Design review of a minibinder against RimM

The binder covered a surface of the bacterial ribosome maturation factor RimM made largely of strands and loops, where exposed backbone and hydrophobic patches lay beside acidic side chains. All structures and binding effects described here were computed, and none is an experimental finding.

Target sequence: MTKYISVGKILNFHGIQGEARVGYSKNQQDFFLSLNKVFVKKDNEYLPLNIISVRPNKNVLIVRFEGINSINDIIPYKGSLLFVEETVVRESLDEDEFLIDELVGLNVYDNDNGDKLGFVIGVSNNGASDLISIKTNSKKVCLVPFVKAIVPVVDIKNKKIMINNLEGLLE

Starting binder, 64 residues: MPRRRARWNELSDEQVRLIVGLFAVLREKGYSPEEISRIVSGILAGLDGTLDELREKVREAIDQ

Co-folded model of the target and the binder:
């Protein structure tokens, strides 16, 4: 099943020739600028919109879509969320980046002895840092810094992470 | 708009020790996991600096 990820919102028209003012997710301007196609959700369907041009304008993007040539064409889209396929987001990741949805649910193992320690239930991110929330075998929630010295292995394919269980970390 | 990405950072052994020590101190002071998350997240945001900058941020967090 194709998964779609929200990347922006059509806020309003821009001018009379079909351009749209588009809001985007924090820290995602460069990602949005790289896109050639987005989807709008209408009546539980994801409908493609090809991007002809996109340019920044202060805190929004000005976007021209293929086939949308007048203000009358854009008005029905006001308020619509814009999506991309998950694979597009995944392909844009740096080598040290992961989708949060890919991390949630991973099994957690001790890197030294292989014992299962719990599983990932979330990622806490308050604008700058990533802490993995782990539900331990004792049903407690512990926070683990998402750093290579503490989490030396992330294996999305086999649905596991390995951690160096430093004293005090999972307590 | 929800955040979608996590970054897998590389820290020196000394940076790791400082962060783990901070966790231990904050737990001993009785901070909740949510409060610890906010404090540590703010410090990790500045990890492009020197080790001395990290030590000072950790000290400031402990002194709050």
């Amino acid at each position: 099943m194709t998964k779609y990820i929200s990347v922006g919102k059509i806020l309003n028209f821009h001018g009379i020739q079909g351009e749209a003012r588009v809001g985007y997710s924090k820290n995602q301007q460069d990602f949005f600028l790289s896109l050639n196609k987005v989807f709008v959700k209408k009546d539980n369907e994801y409908l493609p919109l090809n991007i002809i041009s996109v340019r920044p304008n202060k805190n929004v993007l000005i976007v021209r879509f293929e086939g949308i040539n007048s203000i009358n064409d854009i008005i029905p889209y006001k308020g619509s969320l814009l999506f991309v396929e998950e694979t597009v987001v995944r392909e844009s990741l740096d080598e040290d980046e992961f989708l949060i949805d890919e991390l949630v649910g991973l099994n957690v193992y001790d890197n030294d002895n292989g014992d299962k320690l719990g599983f990932v239930i979330g990622v806490s991110n308050n604008g700058a840092s990533d802490l993995i929330s782990i539900k331990t075998n004792s049903k407690k929630v512990c926070l683990v810094p998402f750093v290579k010295a503490i989490v030396p292995v992330v294996d999305i394919k086999n649905k596991k992470i390995m951690i160096n269980n430093l004293e005090g970390l999972l307590e | 708009m929800p955040r979608r990405r996590a970054r897998w950072n590389e820290l020196s052994d000394e940076q790791v020790r400082l962060i783990v020590g901070l966790f231990a101190v904050l737990r001993e002071k009785g901070y909740s996991p949510e409060e610890i998350s906010r404090i540590v997240s703010g410090i990790l945001a500045g990890l492009d600096g020197t080790l001395d900058e990290l030590r000072e941020k950790v000290r400031e967090a402990i002194d709050q």

The binder's N-terminal segment formed backbone hydrogen bonds with target Asp96, Phe98 and Ile100, and two binder helices covered the area around target Leu131, Pro145 and Ile150. Each mutant was made from the running best, initially this design, and only improved mutants were carried forward.

Mutant A24R was predicted to preserve affinity. Binder Ala24, in the first helix, had no steady contact, whereas arginine formed a salt bridge with target Glu167. An exposed charge pair may gain little over contact with water.

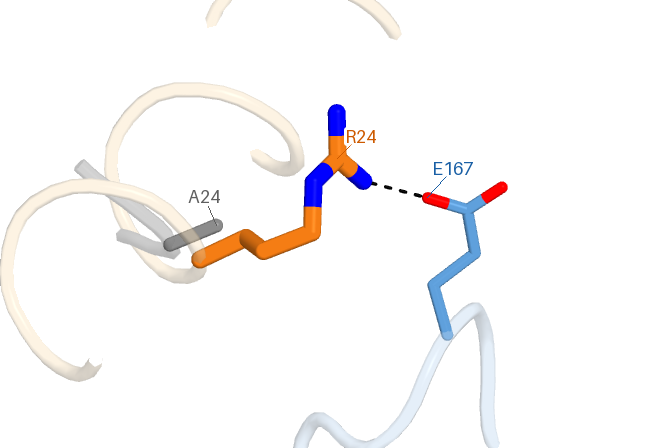
A24R beside target Glu167, with the old side chain gray, the new one orange and target residues blue. Throughout, dashed lines are the polar contacts of just the one model drawn; the text goes by what most predictions agree on, which may be fewer bonds.

The modelled grip of R4I/L11W was tighter than before, and it became the running best. In the binder's N-terminal loop, Ile4 gave up arginine's hydrogen bonds to target Ser6 and Gln28 but lay against Ile5, Gln28 and Val89. Binder Trp11, also in a loop, kept leucine's contact with target Val147 and added Pro145. Both plausibly buried more nonpolar surface, though neither was tested alone.

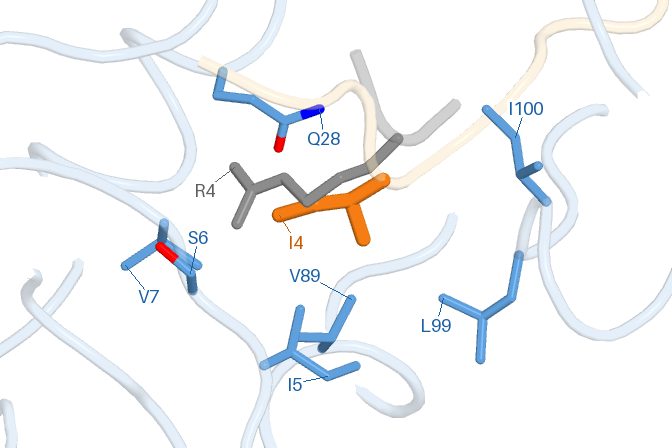
R4I among target Ile5, Gln28, Val89 and Ile100.

With W11F/I19R/P33F, predicted engagement fell far below the running best. Binder Trp11 had covered target Pro145 and Val147, while in the helices Ile19 had grazed target Pro145 and Pro33 had touched Val141. The mutant could not be placed reliably, so no contacts explained the loss.

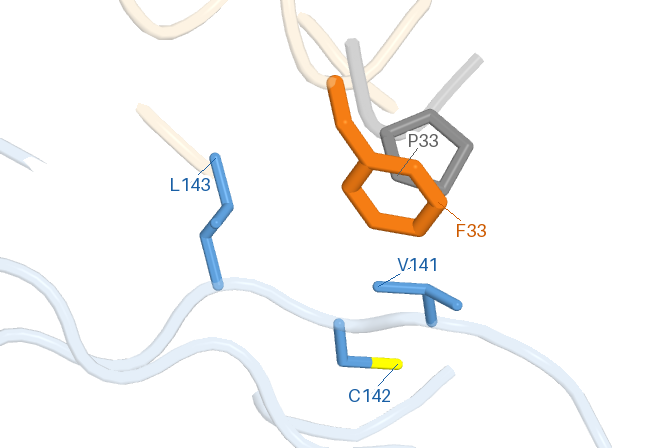
P33F near target Val141, Cys142 and Leu143.

N9T was computed to leave affinity about the same. This binder loop residue bonded to target Phe146 and Lys148 backbone to backbone, and threonine kept both bonds, probably explaining why the side chain mattered little.

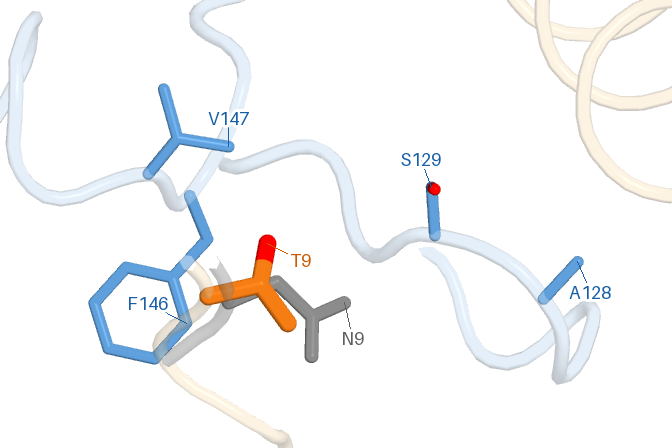
N9T near target Ser129, Phe146 and Val147.

The I4N/W11L mutant's predicted hold was looser. Binder Asn4 gained a hydrogen bond to the target Ser6 backbone but lost Gln28 and Val89, and binder Leu11 no longer reached target Pro145. The combined loss of packing may have outweighed the polar gain.

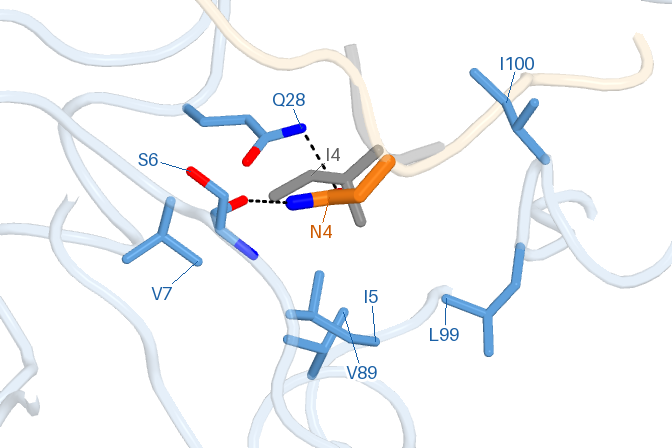
I4N among target Ile5, Ser6, Gln28 and Val89.

R3L/W8N/I19L reduced modelled engagement. Binder Trp8 had projected from a loop into a target pocket lined by Phe98, Phe146 and Val154. Asparagine added hydrogen bonds to the backbone there but lost Phe98 and Pro152 through Val154. Binder Leu3 traded a salt bridge to target Asp130 for packing around Ile100 and Val123, and binder Leu19 settled against target Pro145. No single mutation could be blamed.

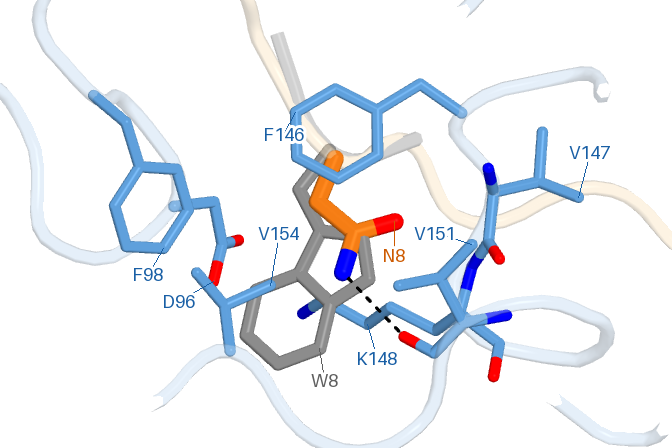
W8N among target Phe98, Phe146, Lys148 and Val154.

Mutant W8F/R27K was predicted to lower affinity. Binder Phe8 stayed in the pocket but, lacking the indole NH, lost the hydrogen bond to the target Val151 backbone, along with contact at Pro152 and Val153. In the first helix, Lys27 kept arginine's bonds to target Gly168 and Leu169. The visible changes were at position 8, although its effect was not isolated.

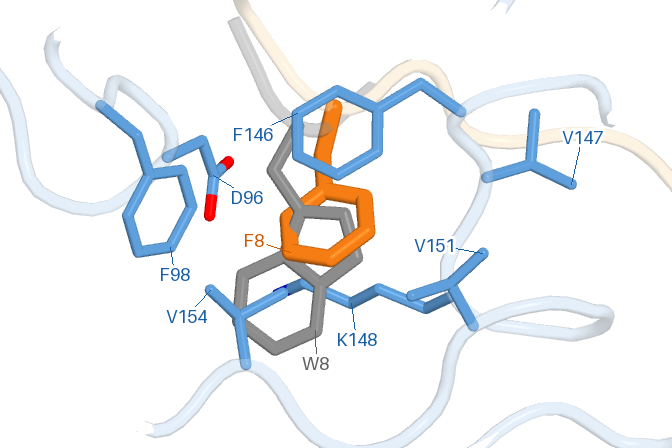
W8F among target Phe98, Phe146, Val151 and Val154.

The computed grip of L44M was about as tight as before. This residue in the binder's second helix shifted from target Asn126 to Ser129, apparently an even exchange along a polar loop.

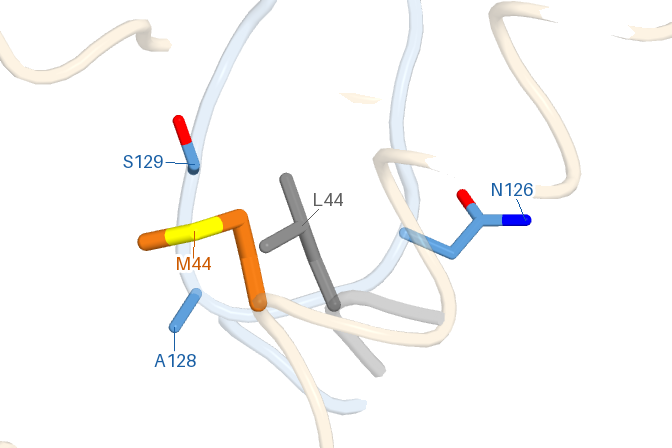
L44M beside target Asn126, Ala128 and Ser129.

For R7N/S41N, expected engagement dropped relative to the running best. On the binder strand, Asn7 lost arginine's salt bridges to target Asp94 and Glu97 and bonded to the Gly127 backbone instead. Position 41, in the second helix, moved from target Asn126 to Asn125. Binder Ile4 and Ala6 also lost some packing, so charge need not have been the cause.

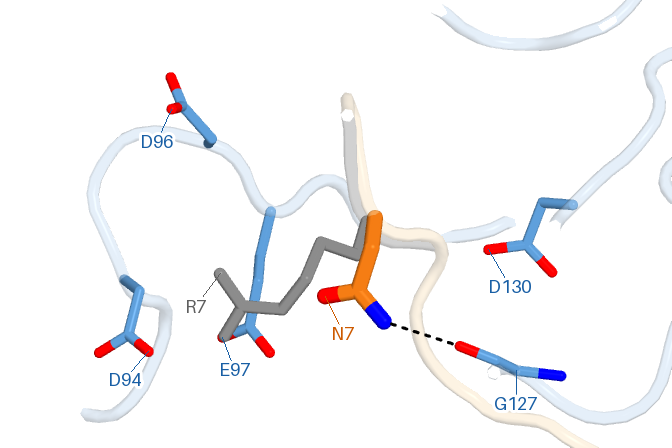
R7N with target Asp94, Glu97, Gly127 and Asp130.

W11F/R27L/A45E was predicted to lower affinity sharply. Previously, binder Trp11 had rested on target Pro145 and Val147, Arg27 had bonded to target Gly168 and Leu169, and Ala45 in the second helix had skimmed target Gly127 and Ala128. No dependable complex emerged. Both W11F mutants ended this way, which cast suspicion on that mutation without isolating it.

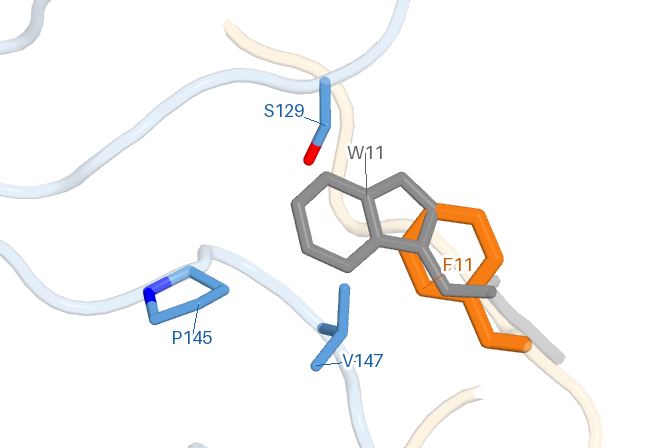
W11F near target Ser129, Pro145 and Val147.

P33L tightened the modelled grip and became the running best. In the binder's second helix, proline had touched only target Val141, whereas leucine reached Leu143 too. The longer aliphatic side chain probably covered this hydrophobic strand better.

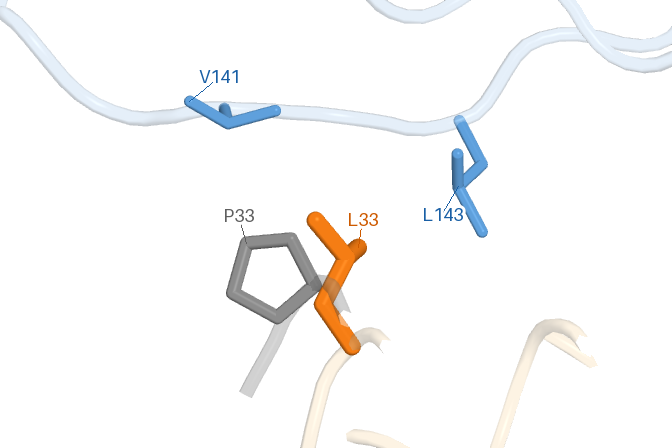
P33L beside target Val141 and Leu143.

S41I greatly reduced predicted engagement. Binder Ser41 had only brushed target Asn125, Asn126 and Leu131, and isoleucine pressed against them. Meanwhile, binder Phe23 lost target Pro145 and binder Leu33 lost target Leu143, suggesting that the branched side chain wedged the helices away from more useful contacts.

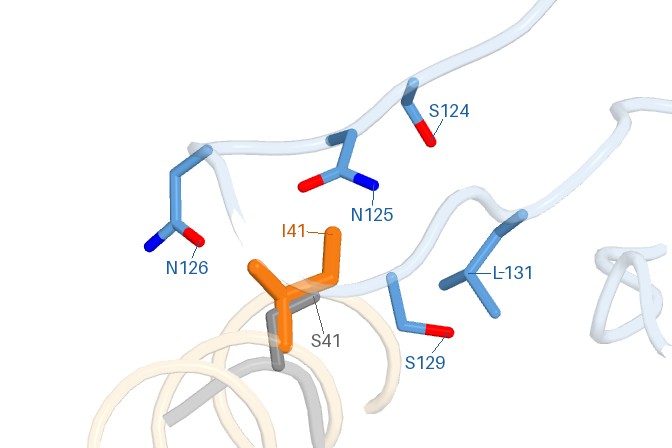
S41I beside target Asn125, Asn126 and Leu131.

Mutant M1S/N9E/L33K had much lower computed affinity. At the binder's N-terminus, Ser1 lost target Gly8 and Tyr24 but hydrogen-bonded to Ser25, and binder Glu9 retained its backbone bonds. Binder Lys33 left target Val141 and Leu143 for Cys142, and binder Phe23 also lost packing. A charge facing the hydrophobic strand was a plausible cause, though the other mutations may have contributed.

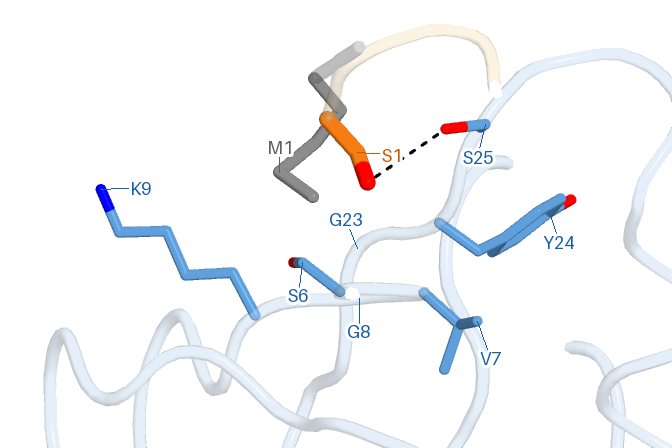
M1S near target Gly8, Tyr24 and Ser25.

The predicted hold of M1L/W8R was essentially no tighter or looser than before. Binder Leu1 kept target Gly8 and Tyr24 but lost Ser25. Binder Arg8 packed less widely than tryptophan, yet still lay against target Phe98 and Phe146, bonded to the Val151 and Pro152 backbone and paired with Asp96. These polar contacts may have compensated.

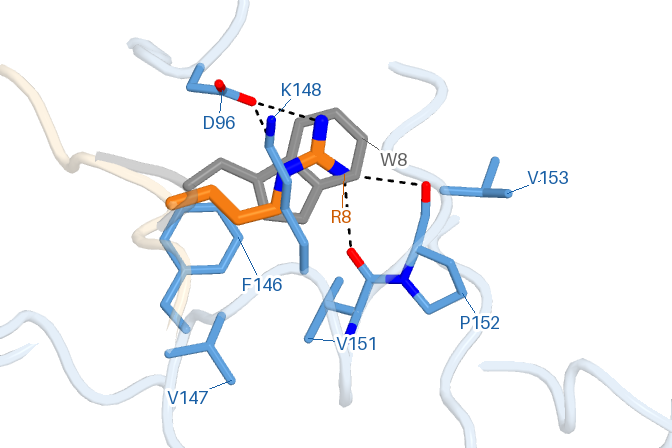
W8R among target Asp96, Phe146, Val151 and Pro152.

With M1S/W8P/W11M, modelled engagement was comparable to the running best. Binder Ser1 made only glancing contact, Pro8 lost the hydrogen bonds to target Asp96 and Val151, and Met11 lost target Pro145. Binder Arg7 gained a salt bridge to target Asp96, but the contacts did not fully explain why so much loss was tolerated.

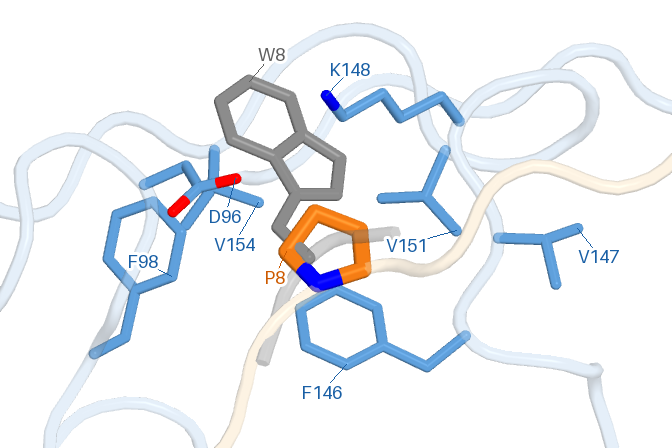
W8P among target Asp96, Phe98, Phe146 and Val151.

M1S/R7K/F23I was predicted to enhance affinity and became the running best. Binder Ser1 kept only target Ser25, and Lys7 lay against target Asp96 without arginine's salt bridges. In the first helix, Ile23 kept target Pro145 but released Leu131 and Leu143. Binder Val20 and Ile36 newly reached target Leu169 and Leu143, respectively. The smaller residue at 23 may have let the helices settle, but the gain belonged to the mutations as a set.

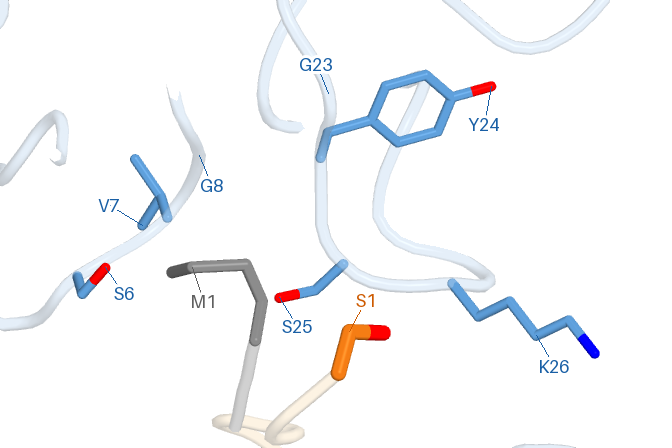
M1S near target Tyr24, Ser25 and Lys26.

The expected grip of A24R/S37A was about unchanged. Binder Arg24 rested on target Gly168, which alanine had hardly reached, while Ala37 in the second helix lost serine's hydrogen bond to target Ser124. The effects may have been small or offsetting.

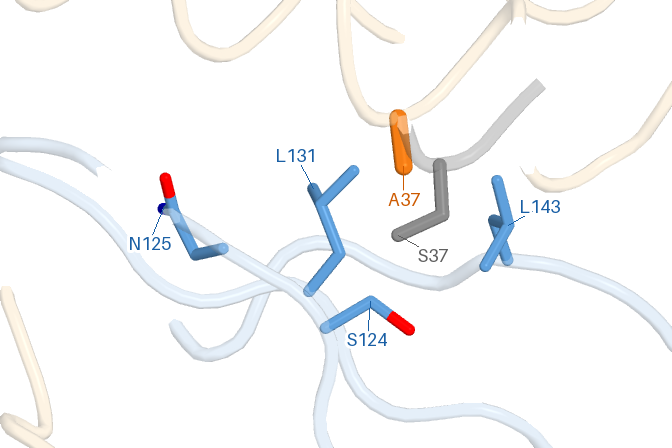
S37A near target Ser124, Leu131 and Leu143.

The best design overall carried M1S, R4I, R7K, L11W, F23I and P33L. It was predicted to bind far better than the start, with a confidently modelled interface.

Final binder: SPRIRAKWNEWSDEQVRLIVGLIAVLREKGYSLEEISRIVSGILAGLDGTLDELREKVREAIDQ

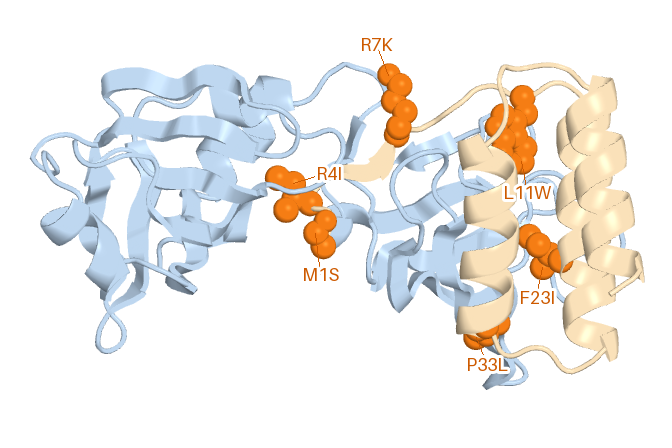
The final complex, with the target pale blue, the binder pale orange and side chains that differ from the start as orange spheres.

The predictions favored a binder whose residues 4 through 9 paired with the target backbone at Asp96, Phe98, Ile100, Phe146 and Lys148, supported by hydrophobic side chains. The clearest preference was for leucine at binder position 33, against target Val141 and Leu143. Isoleucine at 4, near target Ile5 and Val89, was favored together with tryptophan at 11, over target Pro145 and Val147. Tryptophan at 8 supplied both packing and a hydrogen bond, although mutants containing arginine or proline there held level. Binder Ser1, Lys7 and Ile23 were favored as a group, and salt bridges from position 7 appeared dispensable.

The predictions argued most directly against replacing the small binder Ser41 with bulky isoleucine. With less certainty, because other mutations accompanied them, they also disfavored lysine at 33, phenylalanine at 8 or 11, and asparagine at 4, 7 or 8.